Biochemist: The target is a bacterial Holliday junction resolvase: MSGKRSRTKGAVGQTAVKNMLLDRDWRVAQLTAGVKSEDILAIDPSGKEWSVEVKNCASILPAHKKQAMEQAEKRGRPWMLVSKLSGTSSWVVQRQGVLPDIWR

The starting antibody Fv, numbered sequentially along each chain, is: VH: EVQLVESGGGLVQPGGSLRLSCAASGFTFSKYFIHWVRQAPGKGLEWVASIRSARGSIYYADSVKGRFTISADTSKNTAYLQMNSLRAEDTAVYYCARDNVRHEIAYWGQGTLVTVSS VL: DIQMTQSPSSLSASVGDRVTITCRASQSIYNFLAWYQQKPGKAPKLLIYSATSLQSGVPSRFSGSRSGTDFTLTISSLQPEDFATYYCQQYRSEPDTFGQGTKVEIK

Modelled complex:
């Protein structure tokens, strides 16, 4: 039942990333249902908007970065990919340009 | 139960100072933004300042920058608003409030009145 | 700064009426909008958050909607306890700004 389990794992991953962003004074916009877009539209503490893609899967693939870049390009925003390998407690952040200081 | 209790309001002359306190309970104080929102008599709501102790985050409205200082003492679960160089237009009820982690303001105190008058 | 233009400034209505109040944001705020109710001498009370989500404990006769930068609070059947002043607030970015308020009075 890969589709249902994958959706549940993806939703848990998105919630974890949203909480990490909120903990760092970012804001997380609620996206319109049924519209294809980034996983998370985030606003950093300076008011800059970011397209954030979240992956929680067996491996981090080059296609994940490509998807993040494409979603952000459609919206005219910088991209961010927040990734976690399944079975680990660590998150990896890849992004366009300089990450705001408070993330690090 | 989330509670926010303001104190320190009163009558003060223009150019004077007051310090407001907001005693908080029922939540992890340092995790949330504490806001000051004021309302002049018969007027609308105006956001004044915010603080979040966990990250040392502080924000001010332009109308109060340089005159007001927001601070917190996490050991006492208390936020403060030091108001200096007070003007007549600062006359208002000052509410202490807490947001829902960077989102809407869900919890409000009952307010404390500051009157700036000769 | 993001300006919130609220209308009308006041209205008179009867119990049972459908009431609508609008706010317009000067720029996109997505769903970062809240509606508050305030009665004389009391602190504001959150009604709607994220533009359309009903706060716990708020009656279902209250609803919020969004069309672009236009936001609407609707009271489907006005009750005696709903006579109050209503405010919208954007919380997309500092400074958080409120609409100027709408007073709902008994006709």
């Amino acid at each position: 039942m890969s589709g249902k389990r994958s959706r549940t794992k993806g939703a848990v991953g998105q919630t974890a990333v949203k909480n990490m962003l909120l903990d760092r004074d970012w804001r997380v916009a609620q996206l319109t249902a049924g519209v294809k877009s980034e996983d998370i539209l985030a606003i950093d503490p300076s008011g800059k908007e970011w397209s954030v893609e979240v992956k929680n899967c067996a491996s981090i693939l080059p296609a994940h970065k490509k998807q993040a870049m494409e979603q952000a390009e459609k919206r005219g925003r910088p991209w961010m990919l927040v990734s976690k390998l399944s079975g680990t407690s660590s998150w990896v952040v890849q992004r366009q340009g300089v990450l705001p200081d408070i993330w690090r | 139960e989330v509670q926010l209790v303001e104190s320190g309001g009163g009558l003060v002359q223009p150019g004077g100072s007051l310090r407001l306190s907001c005693a908080a309970s029922g939540f992890t104080f340092s995790k949330y933004f504490i806001h000051w929102v004021r309302q002049a008599p018969g007027k609308g709501l105006e956001w004044v300042a915010s603080i979040r102790s966990a990250r040392g985050s502080i924000y001010y409205a332009d109308s109060v920058k340089g005159r007001f200082t927001i601070s917190a003492d996490t050991s006492k679960n208390t936020a403060y608003l030091q108001m200096n160089s007070l003007r007549a237009e600062d006359t208002a009820v000052y509410y202490c409030a807490r947001d829902n982690v960077r989102h809407e303001i869900a919890y409000w105190g009952q307010g404390t009145l500051v009157t700036v008058s000769s | 700064d993001i300006q919130m233009t609220q209308s009308p400034s006041s209205l008179s209505a009867s119990v049972g009426d459908r009431v609508t109040i609008t706010c317009r944001a000067s720029q996109s705020i997505y769903n970062f909008l809240a509606w508050y109710q305030q009665k004389p001498g009391k602190a504001p009370k959150l009604l709607i958050y994220s533009a359309t989500s009903l706060q716990s404990g708020v009656p279902s006769r209250f609803s919020g909607s969004r069309s672009g930068t236009d936001f609407t609070l609707t009271i489907s059947s006005l009750q005696p306890e709903d006579f109050a002043t209503y405010y919208c607030q954007q919380y997309r970015s500092e400074p958080d700004t409120f609409g100027q308020g709408t007073k709902v009075e008994i006709k």

Structural biologist: All structures and effects on binding here are computed predictions, not measurements.

Biochemist: Is a variant with VH p.Arg55Asp and VL p.Tyr30Ile worse at binding than the starting design?

Structural biologist: Yes, it is predicted to be far worse, with no reliable placement. Originally, VH Arg55 salt-bridges target Asp23, which an aspartate would probably repel. VL Tyr30 hydrogen-bonds to target Glu49 and Arg77, as isoleucine's side chain cannot. The starting design remains the incumbent.

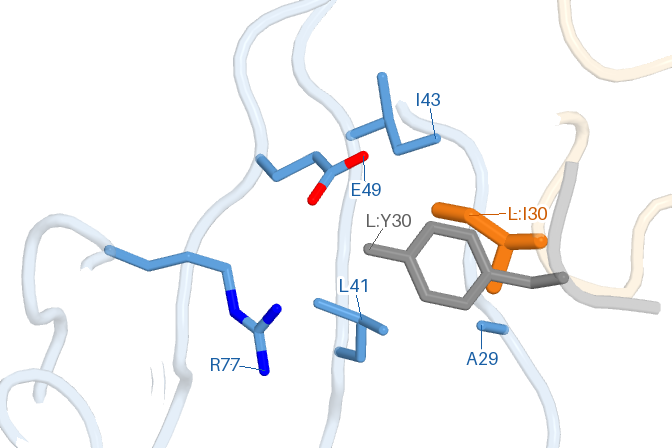
VL p.Tyr30Ile near target Leu41, Glu49 and Arg77, with old side chains gray, new ones orange and target residues blue. Dashes in these pictures mark polar contacts in a single prediction; only those that persist from model to model count as bonds in the text.

Biochemist: Can VH p.His103Met with VL p.Arg92Asn be regarded as beneficial?

Structural biologist: No, the pair is predicted to be highly detrimental, and its docking is uncertain. In the incumbent, VH His103 hydrogen-bonds to the target's Val28 backbone and VL Arg92 salt-bridges target Glu49. Losing either the polar ring or the charge could be responsible.

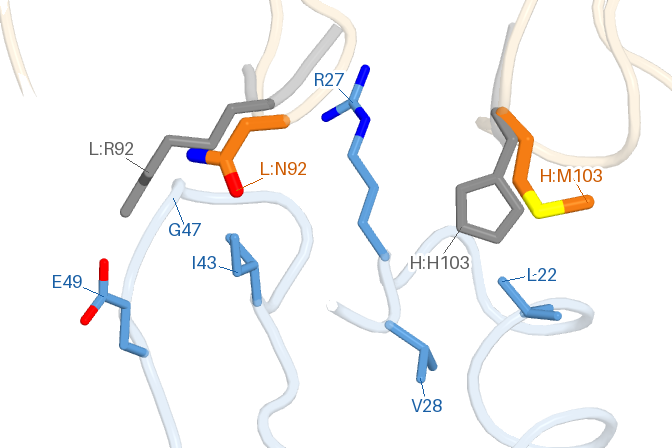
VH p.His103Met and VL p.Arg92Asn, overlaid on the earlier pose, near target Val28 and Glu49.

Biochemist: How would VH p.Val101Ile with VL p.Ser53Gln change the interaction?

Structural biologist: It likely wouldn't, by prediction, so the incumbent stays. VH Ile101 rests against target Leu22 as valine does, a conservative hydrophobic exchange. VL Ser53 only grazes target Gln30, and glutamine finds no lasting partner.

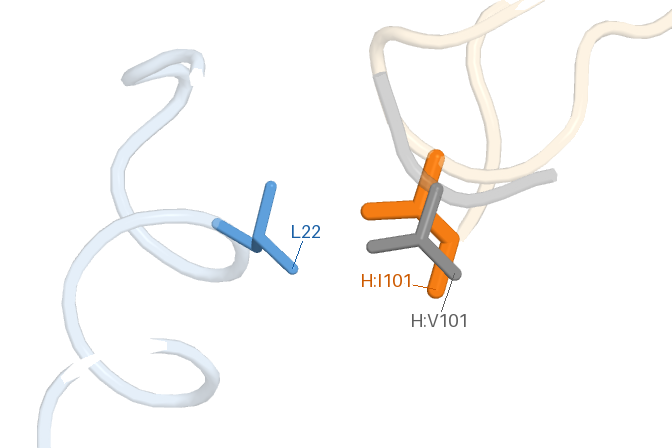
VH p.Val101Ile beside target Leu22.

Biochemist: Would VH p.Val101Leu, VH p.Arg102Tyr and VL p.Phe32Val count as affinity-maturing?

Structural biologist: No, they erode predicted affinity. VH Leu101 scarcely reaches target Leu22. VH Tyr102 leans on that leucine, giving up arginine's hydrogen bond to the target's Asp25 backbone. VL Phe32 covers target Arg27, Val28, Ala29 and Ile43, whereas the smaller valine keeps only Ala29.

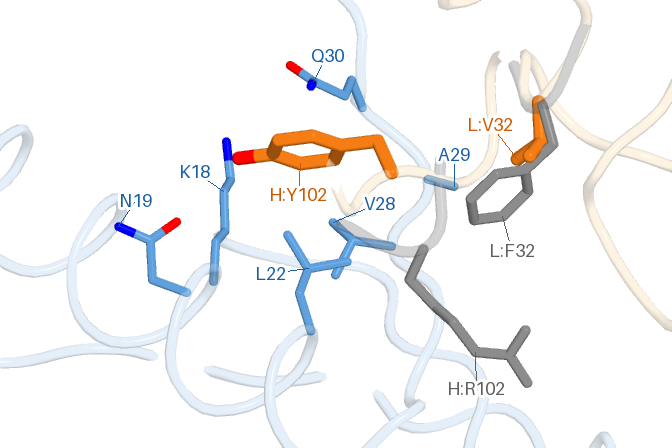
VH p.Arg102Tyr and VL p.Phe32Val near target Leu22 and Ala29, with the old binder overlaid on the new pose.

Biochemist: Is the variant with VL p.Tyr91Glu and VL p.Ser93Tyr a worse binder than the incumbent?

Structural biologist: Yes, far worse in the prediction, with no trustworthy docking. VL Tyr91 bonds to target Arg27 through its backbone, and VL Ser93 just brushes that residue. Those contacts don't explain the drop, though both replacements might distort CDR-L3.

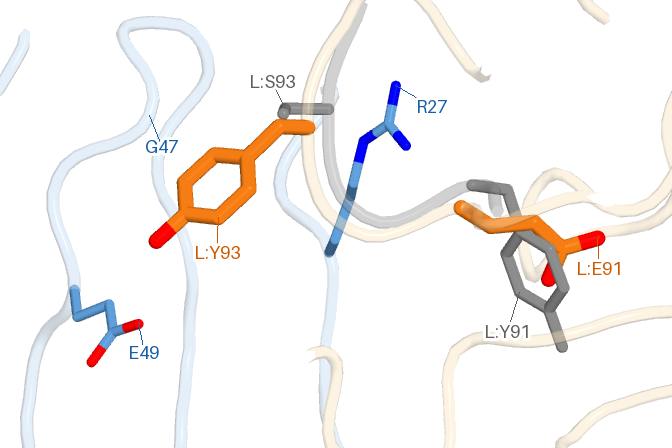
VL p.Tyr91Glu and p.Ser93Tyr near target Arg27, Gly47 and Glu49.

Biochemist: Are VL p.Asn31Asp and VL p.Ser93Gly beneficial for engaging the target?

Structural biologist: Yes, they are predicted to help, and this becomes the incumbent. VL Asn31 hardly meets target Gln30, while aspartate hydrogen-bonds to its backbone and nestles against it and Ala29. VL Gly93 stays peripheral but may let the loop relax. VH Arg102 also shifts its backbone partner from target Asp25 to Val28, so the credit is hard to assign.

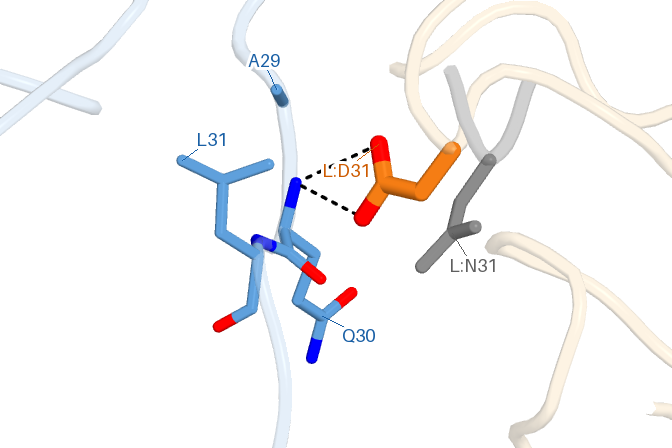
VL p.Asn31Asp beside target Ala29, Gln30 and Leu31.

Biochemist: What would VH p.Tyr59Met, VL p.Tyr30Ala and VL p.Asp96Ser do to the interaction?

Structural biologist: They are expected to weaken it. VL Ala30 is too short to keep tyrosine's packing on target Leu41 or its bonds to Glu49 and Arg77. VL Ser96 forfeits the salt bridge to target Arg27. VH position 59 is marginal with either side chain.

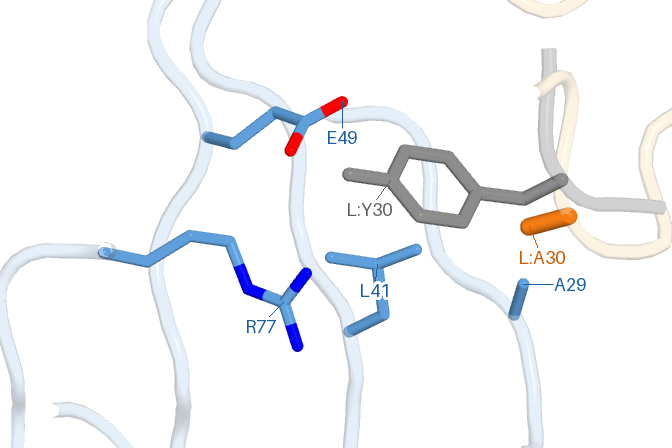
VL p.Tyr30Ala near target Leu41, Glu49 and Arg77.

Biochemist: Do VH p.Arg102Met, VL p.Arg92Gln and VL p.Gly93Leu mature affinity?

Structural biologist: No, predicted affinity falls sharply. VH Met102 lies against target Leu22, Arg27 and Val28 but loses arginine's hydrogen bond to the Val28 backbone. VL Gln92 reduces the salt bridge with target Glu49 to a neutral hydrogen bond, and VL Leu93 now meets target Gly47. Added packing apparently cannot make up for the polar losses.

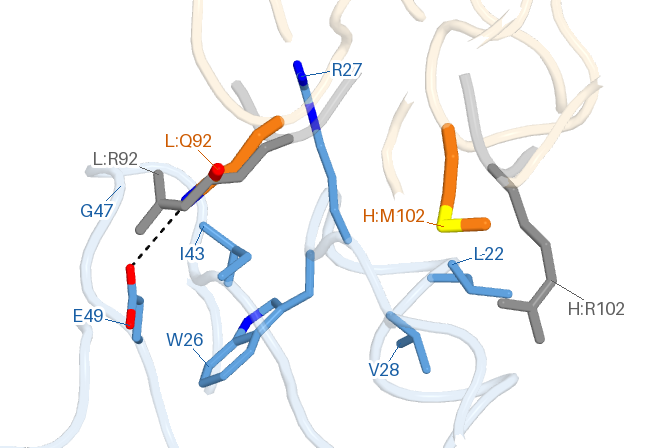
VH p.Arg102Met and VL p.Arg92Gln near target Leu22, Val28 and Glu49.

Biochemist: Is binding worse with VL p.Arg92Lys and VL p.Glu94Arg?

Structural biologist: No, it is predicted to be better, and both are carried forward. VL Lys92 gives up a bond to the target's Gly47 backbone but keeps the Glu49 salt bridge. VL Glu94 makes little contact by now, whereas the longer arginine hydrogen-bonds to the target's Pro45 backbone, despite the like charge of target Arg27 nearby. VH His103 also gains bonds to the target's Leu22 and Trp26 backbones.

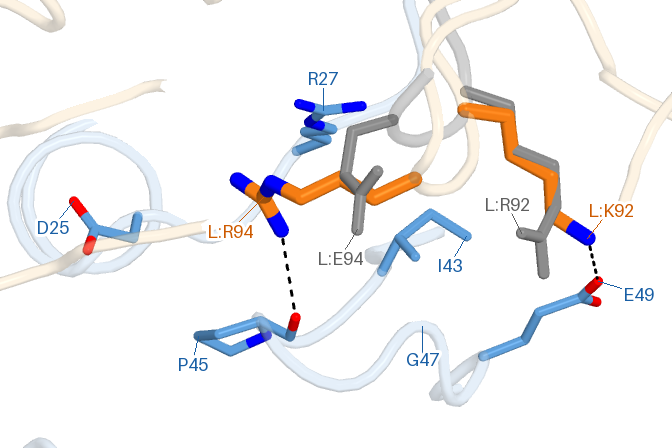
VL p.Arg92Lys and p.Glu94Arg near target Arg27, Pro45 and Glu49.

Biochemist: Can we regard VL p.Tyr30Arg, p.Lys92Tyr and p.Arg94Pro as beneficial?

Structural biologist: No, together they are computed to be detrimental. VL Arg30 gains a salt bridge to target Glu49, but VL Tyr92 trades one for a hydrogen bond. VL Pro94 cannot donate arginine's bond to target Pro45, and VH His103 loses its newly gained backbone bonds.

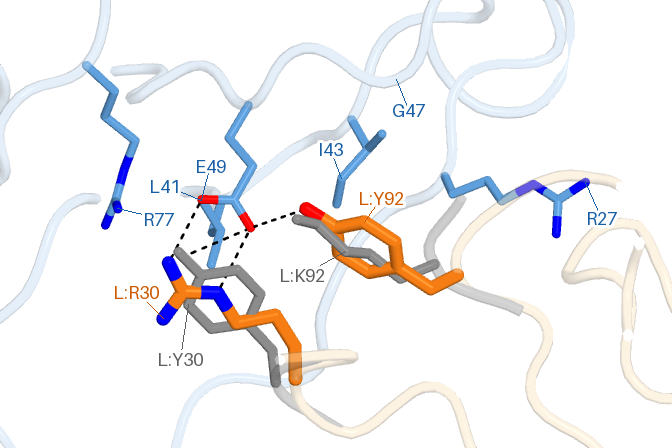
VL p.Tyr30Arg and p.Lys92Tyr near target Leu41, Ile43 and Glu49.

Biochemist: How would VH p.Val101Thr, VL p.Tyr30Arg and VL p.Phe32Leu alter the interaction?

Structural biologist: They are predicted to strengthen it, giving a new incumbent. VL Arg30 replaces tyrosine's hydrogen bonds with a salt bridge to target Glu49, although it sits near target Arg77. This time VL Lys92 keeps its own bridge, which may be the difference. VL Leu32 retains only target Ile43 of phenylalanine's partners, and VH position 101 skims target Leu22 either way.

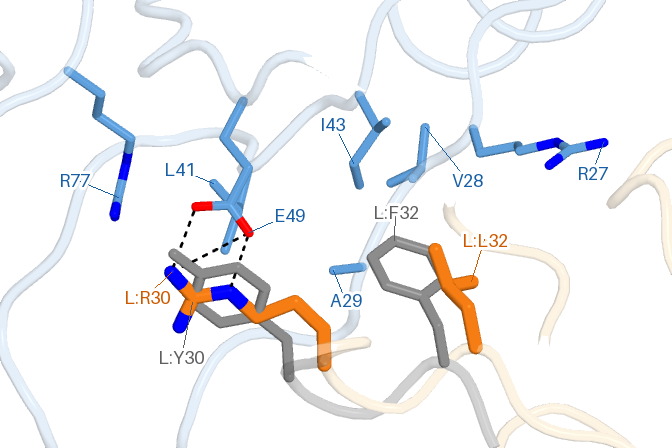
VL p.Tyr30Arg and p.Phe32Leu near target Ile43, Glu49 and Arg77.

Biochemist: Would VH p.Phe33Leu with VH p.Arg102Val be an affinity-maturing change?

Structural biologist: No, it lowers modelled affinity. The VH Phe33 ring lies against target Asp25, which leucine hardly reaches. VH position 102 has little contact before or after, but VH Arg52 loses its salt bridge to target Asp23. Perhaps the ring helps organize that region.

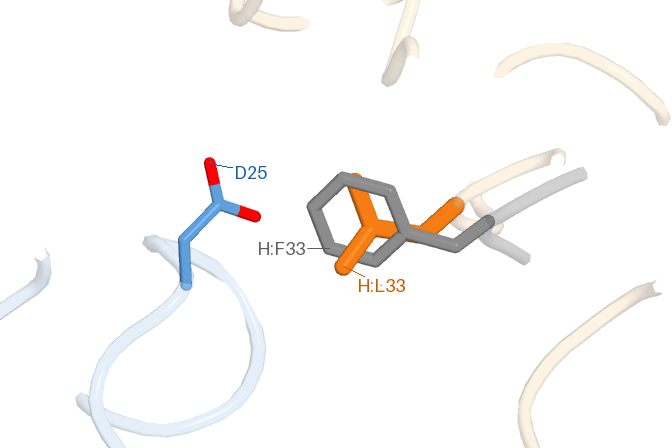
VH p.Phe33Leu beside target Asp25.

Biochemist: Is the variant with VL p.Gly93Asp and VL p.Asp96Ser worse than the incumbent?

Structural biologist: Yes, it is predicted to be worse. VL position 93 merely goes from grazing target Arg27 to grazing Gly47. VL Ser96 again lacks the charge to pair with target Arg27, the likelier cost.

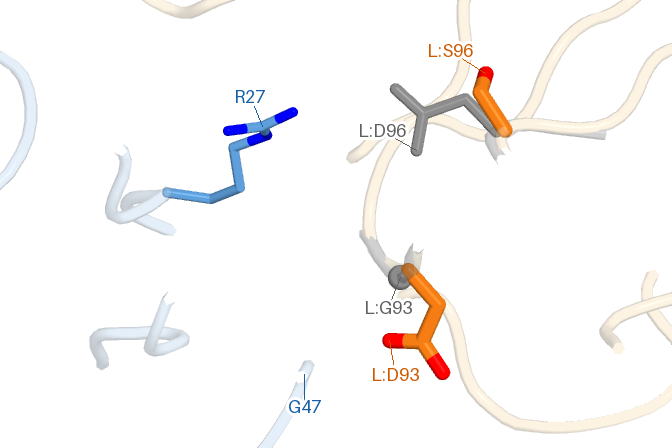
VL p.Gly93Asp and p.Asp96Ser near target Arg27 and Gly47.

Biochemist: Would engagement benefit from VH p.Arg55Ala, VH p.Thr101Arg and VL p.Asp96Asn?

Structural biologist: No, it is predicted to suffer. VH Arg101 reaches further than threonine, hydrogen-bonding to target Asn19 and salt-bridging Asp23. However, VH Ala55 and VH Arg52 lose their bridges to that aspartate, and neutral VL Asn96 loses the one to target Arg27.

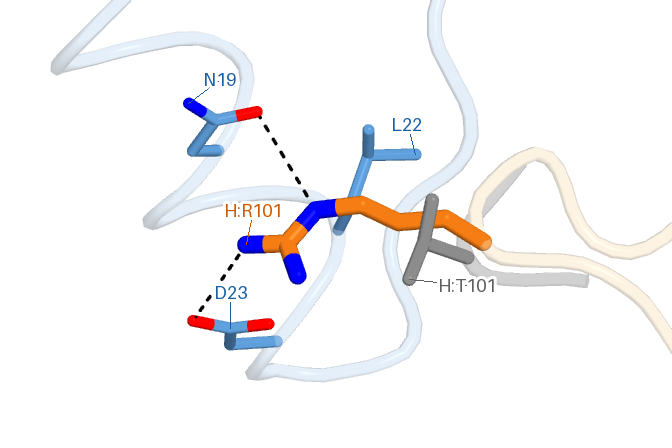
VH p.Thr101Arg near target Asn19, Leu22 and Asp23.

Biochemist: How would the interaction respond to VH p.Ser57Asp with VL p.Tyr91Gln?

Structural biologist: It would weaken, according to the prediction. VL Gln91 preserves the main-chain bond to target Arg27. VH Asp57 loses serine's hydrogen bond to target Asp25, plausibly through charge repulsion. VH Arg52 also lets go of target Asp23 and Asp25, though VL Arg94 picks up the latter.

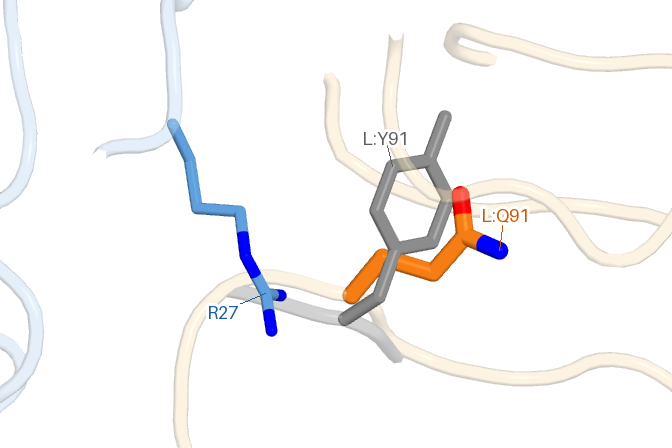
VL p.Tyr91Gln beside target Arg27.

Biochemist: Are VH p.Arg102Gly, VL p.Arg30Tyr and VL p.Lys92Arg affinity-maturing?

Structural biologist: No, they erode predicted affinity. VL Tyr30 packs more broadly but swaps the salt bridge to target Glu49 for a hydrogen bond. VL Arg92 keeps its bridge, while its backbone bonding moves from target Arg27 to Gly47. VH position 102 remains marginal, though glycine might loosen the loop.

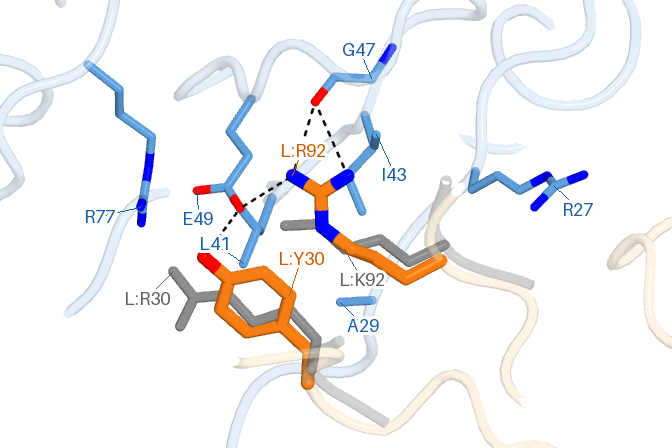
VL p.Arg30Tyr and p.Lys92Arg near target Ile43, Gly47 and Glu49.

Biochemist: Which design is best overall?

Structural biologist: The incumbent from round eleven, predicted to bind far better than the start, with a confidently modelled interface. It carries VH p.Val101Thr and VL p.Tyr30Arg, p.Asn31Asp, p.Phe32Leu, p.Arg92Lys, p.Ser93Gly and p.Glu94Arg: VH: EVQLVESGGGLVQPGGSLRLSCAASGFTFSKYFIHWVRQAPGKGLEWVASIRSARGSIYYADSVKGRFTISADTSKNTAYLQMNSLRAEDTAVYYCARDNTRHEIAYWGQGTLVTVSS VL: DIQMTQSPSSLSASVGDRVTITCRASQSIRDLLAWYQQKPGKAPKLLIYSATSLQSGVPSRFSGSRSGTDFTLTISSLQPEDFATYYCQQYKGRPDTFGQGTKVEIK

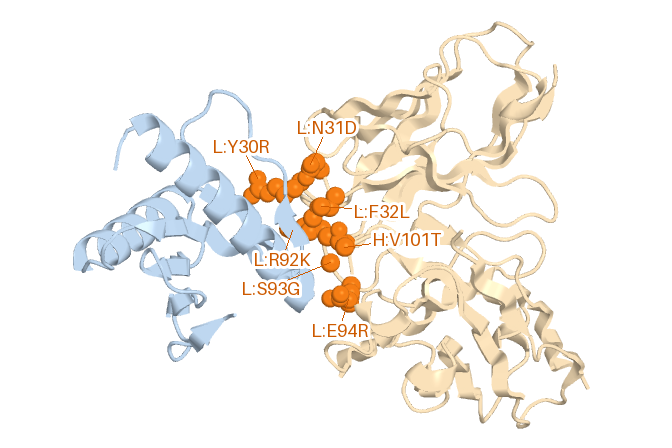
The final complex, with the target pale blue, the binder pale orange and side chains changed from the start as orange spheres.

Biochemist: What does this target want from a binder?

Structural biologist: The predictions favor matched charges around a hydrophobic patch, though no replacement is tested alone. Target Asp23 and Asp25 suit arginines at VH 52 and 55, an aromatic ring at VH 33 and hydroxyls at VH 57 and 59. Target Glu49 suits positive side chains at VL 30 and 92, and target Arg27 suits aspartate at VL 96.

VH His103, VL Asp31 and VL Arg94 hydrogen-bond to the target's backbone, while VL Leu32 and the stems of VL Arg30 and Lys92 cover target Ala29, Leu41 and Ile43. VH 101 tolerates valine, isoleucine or threonine.

The predictions argue against acids at VH 55 or 57, neutral residues at VL 92 or 96, short side chains at VL 30 and bulky ones at VL 93.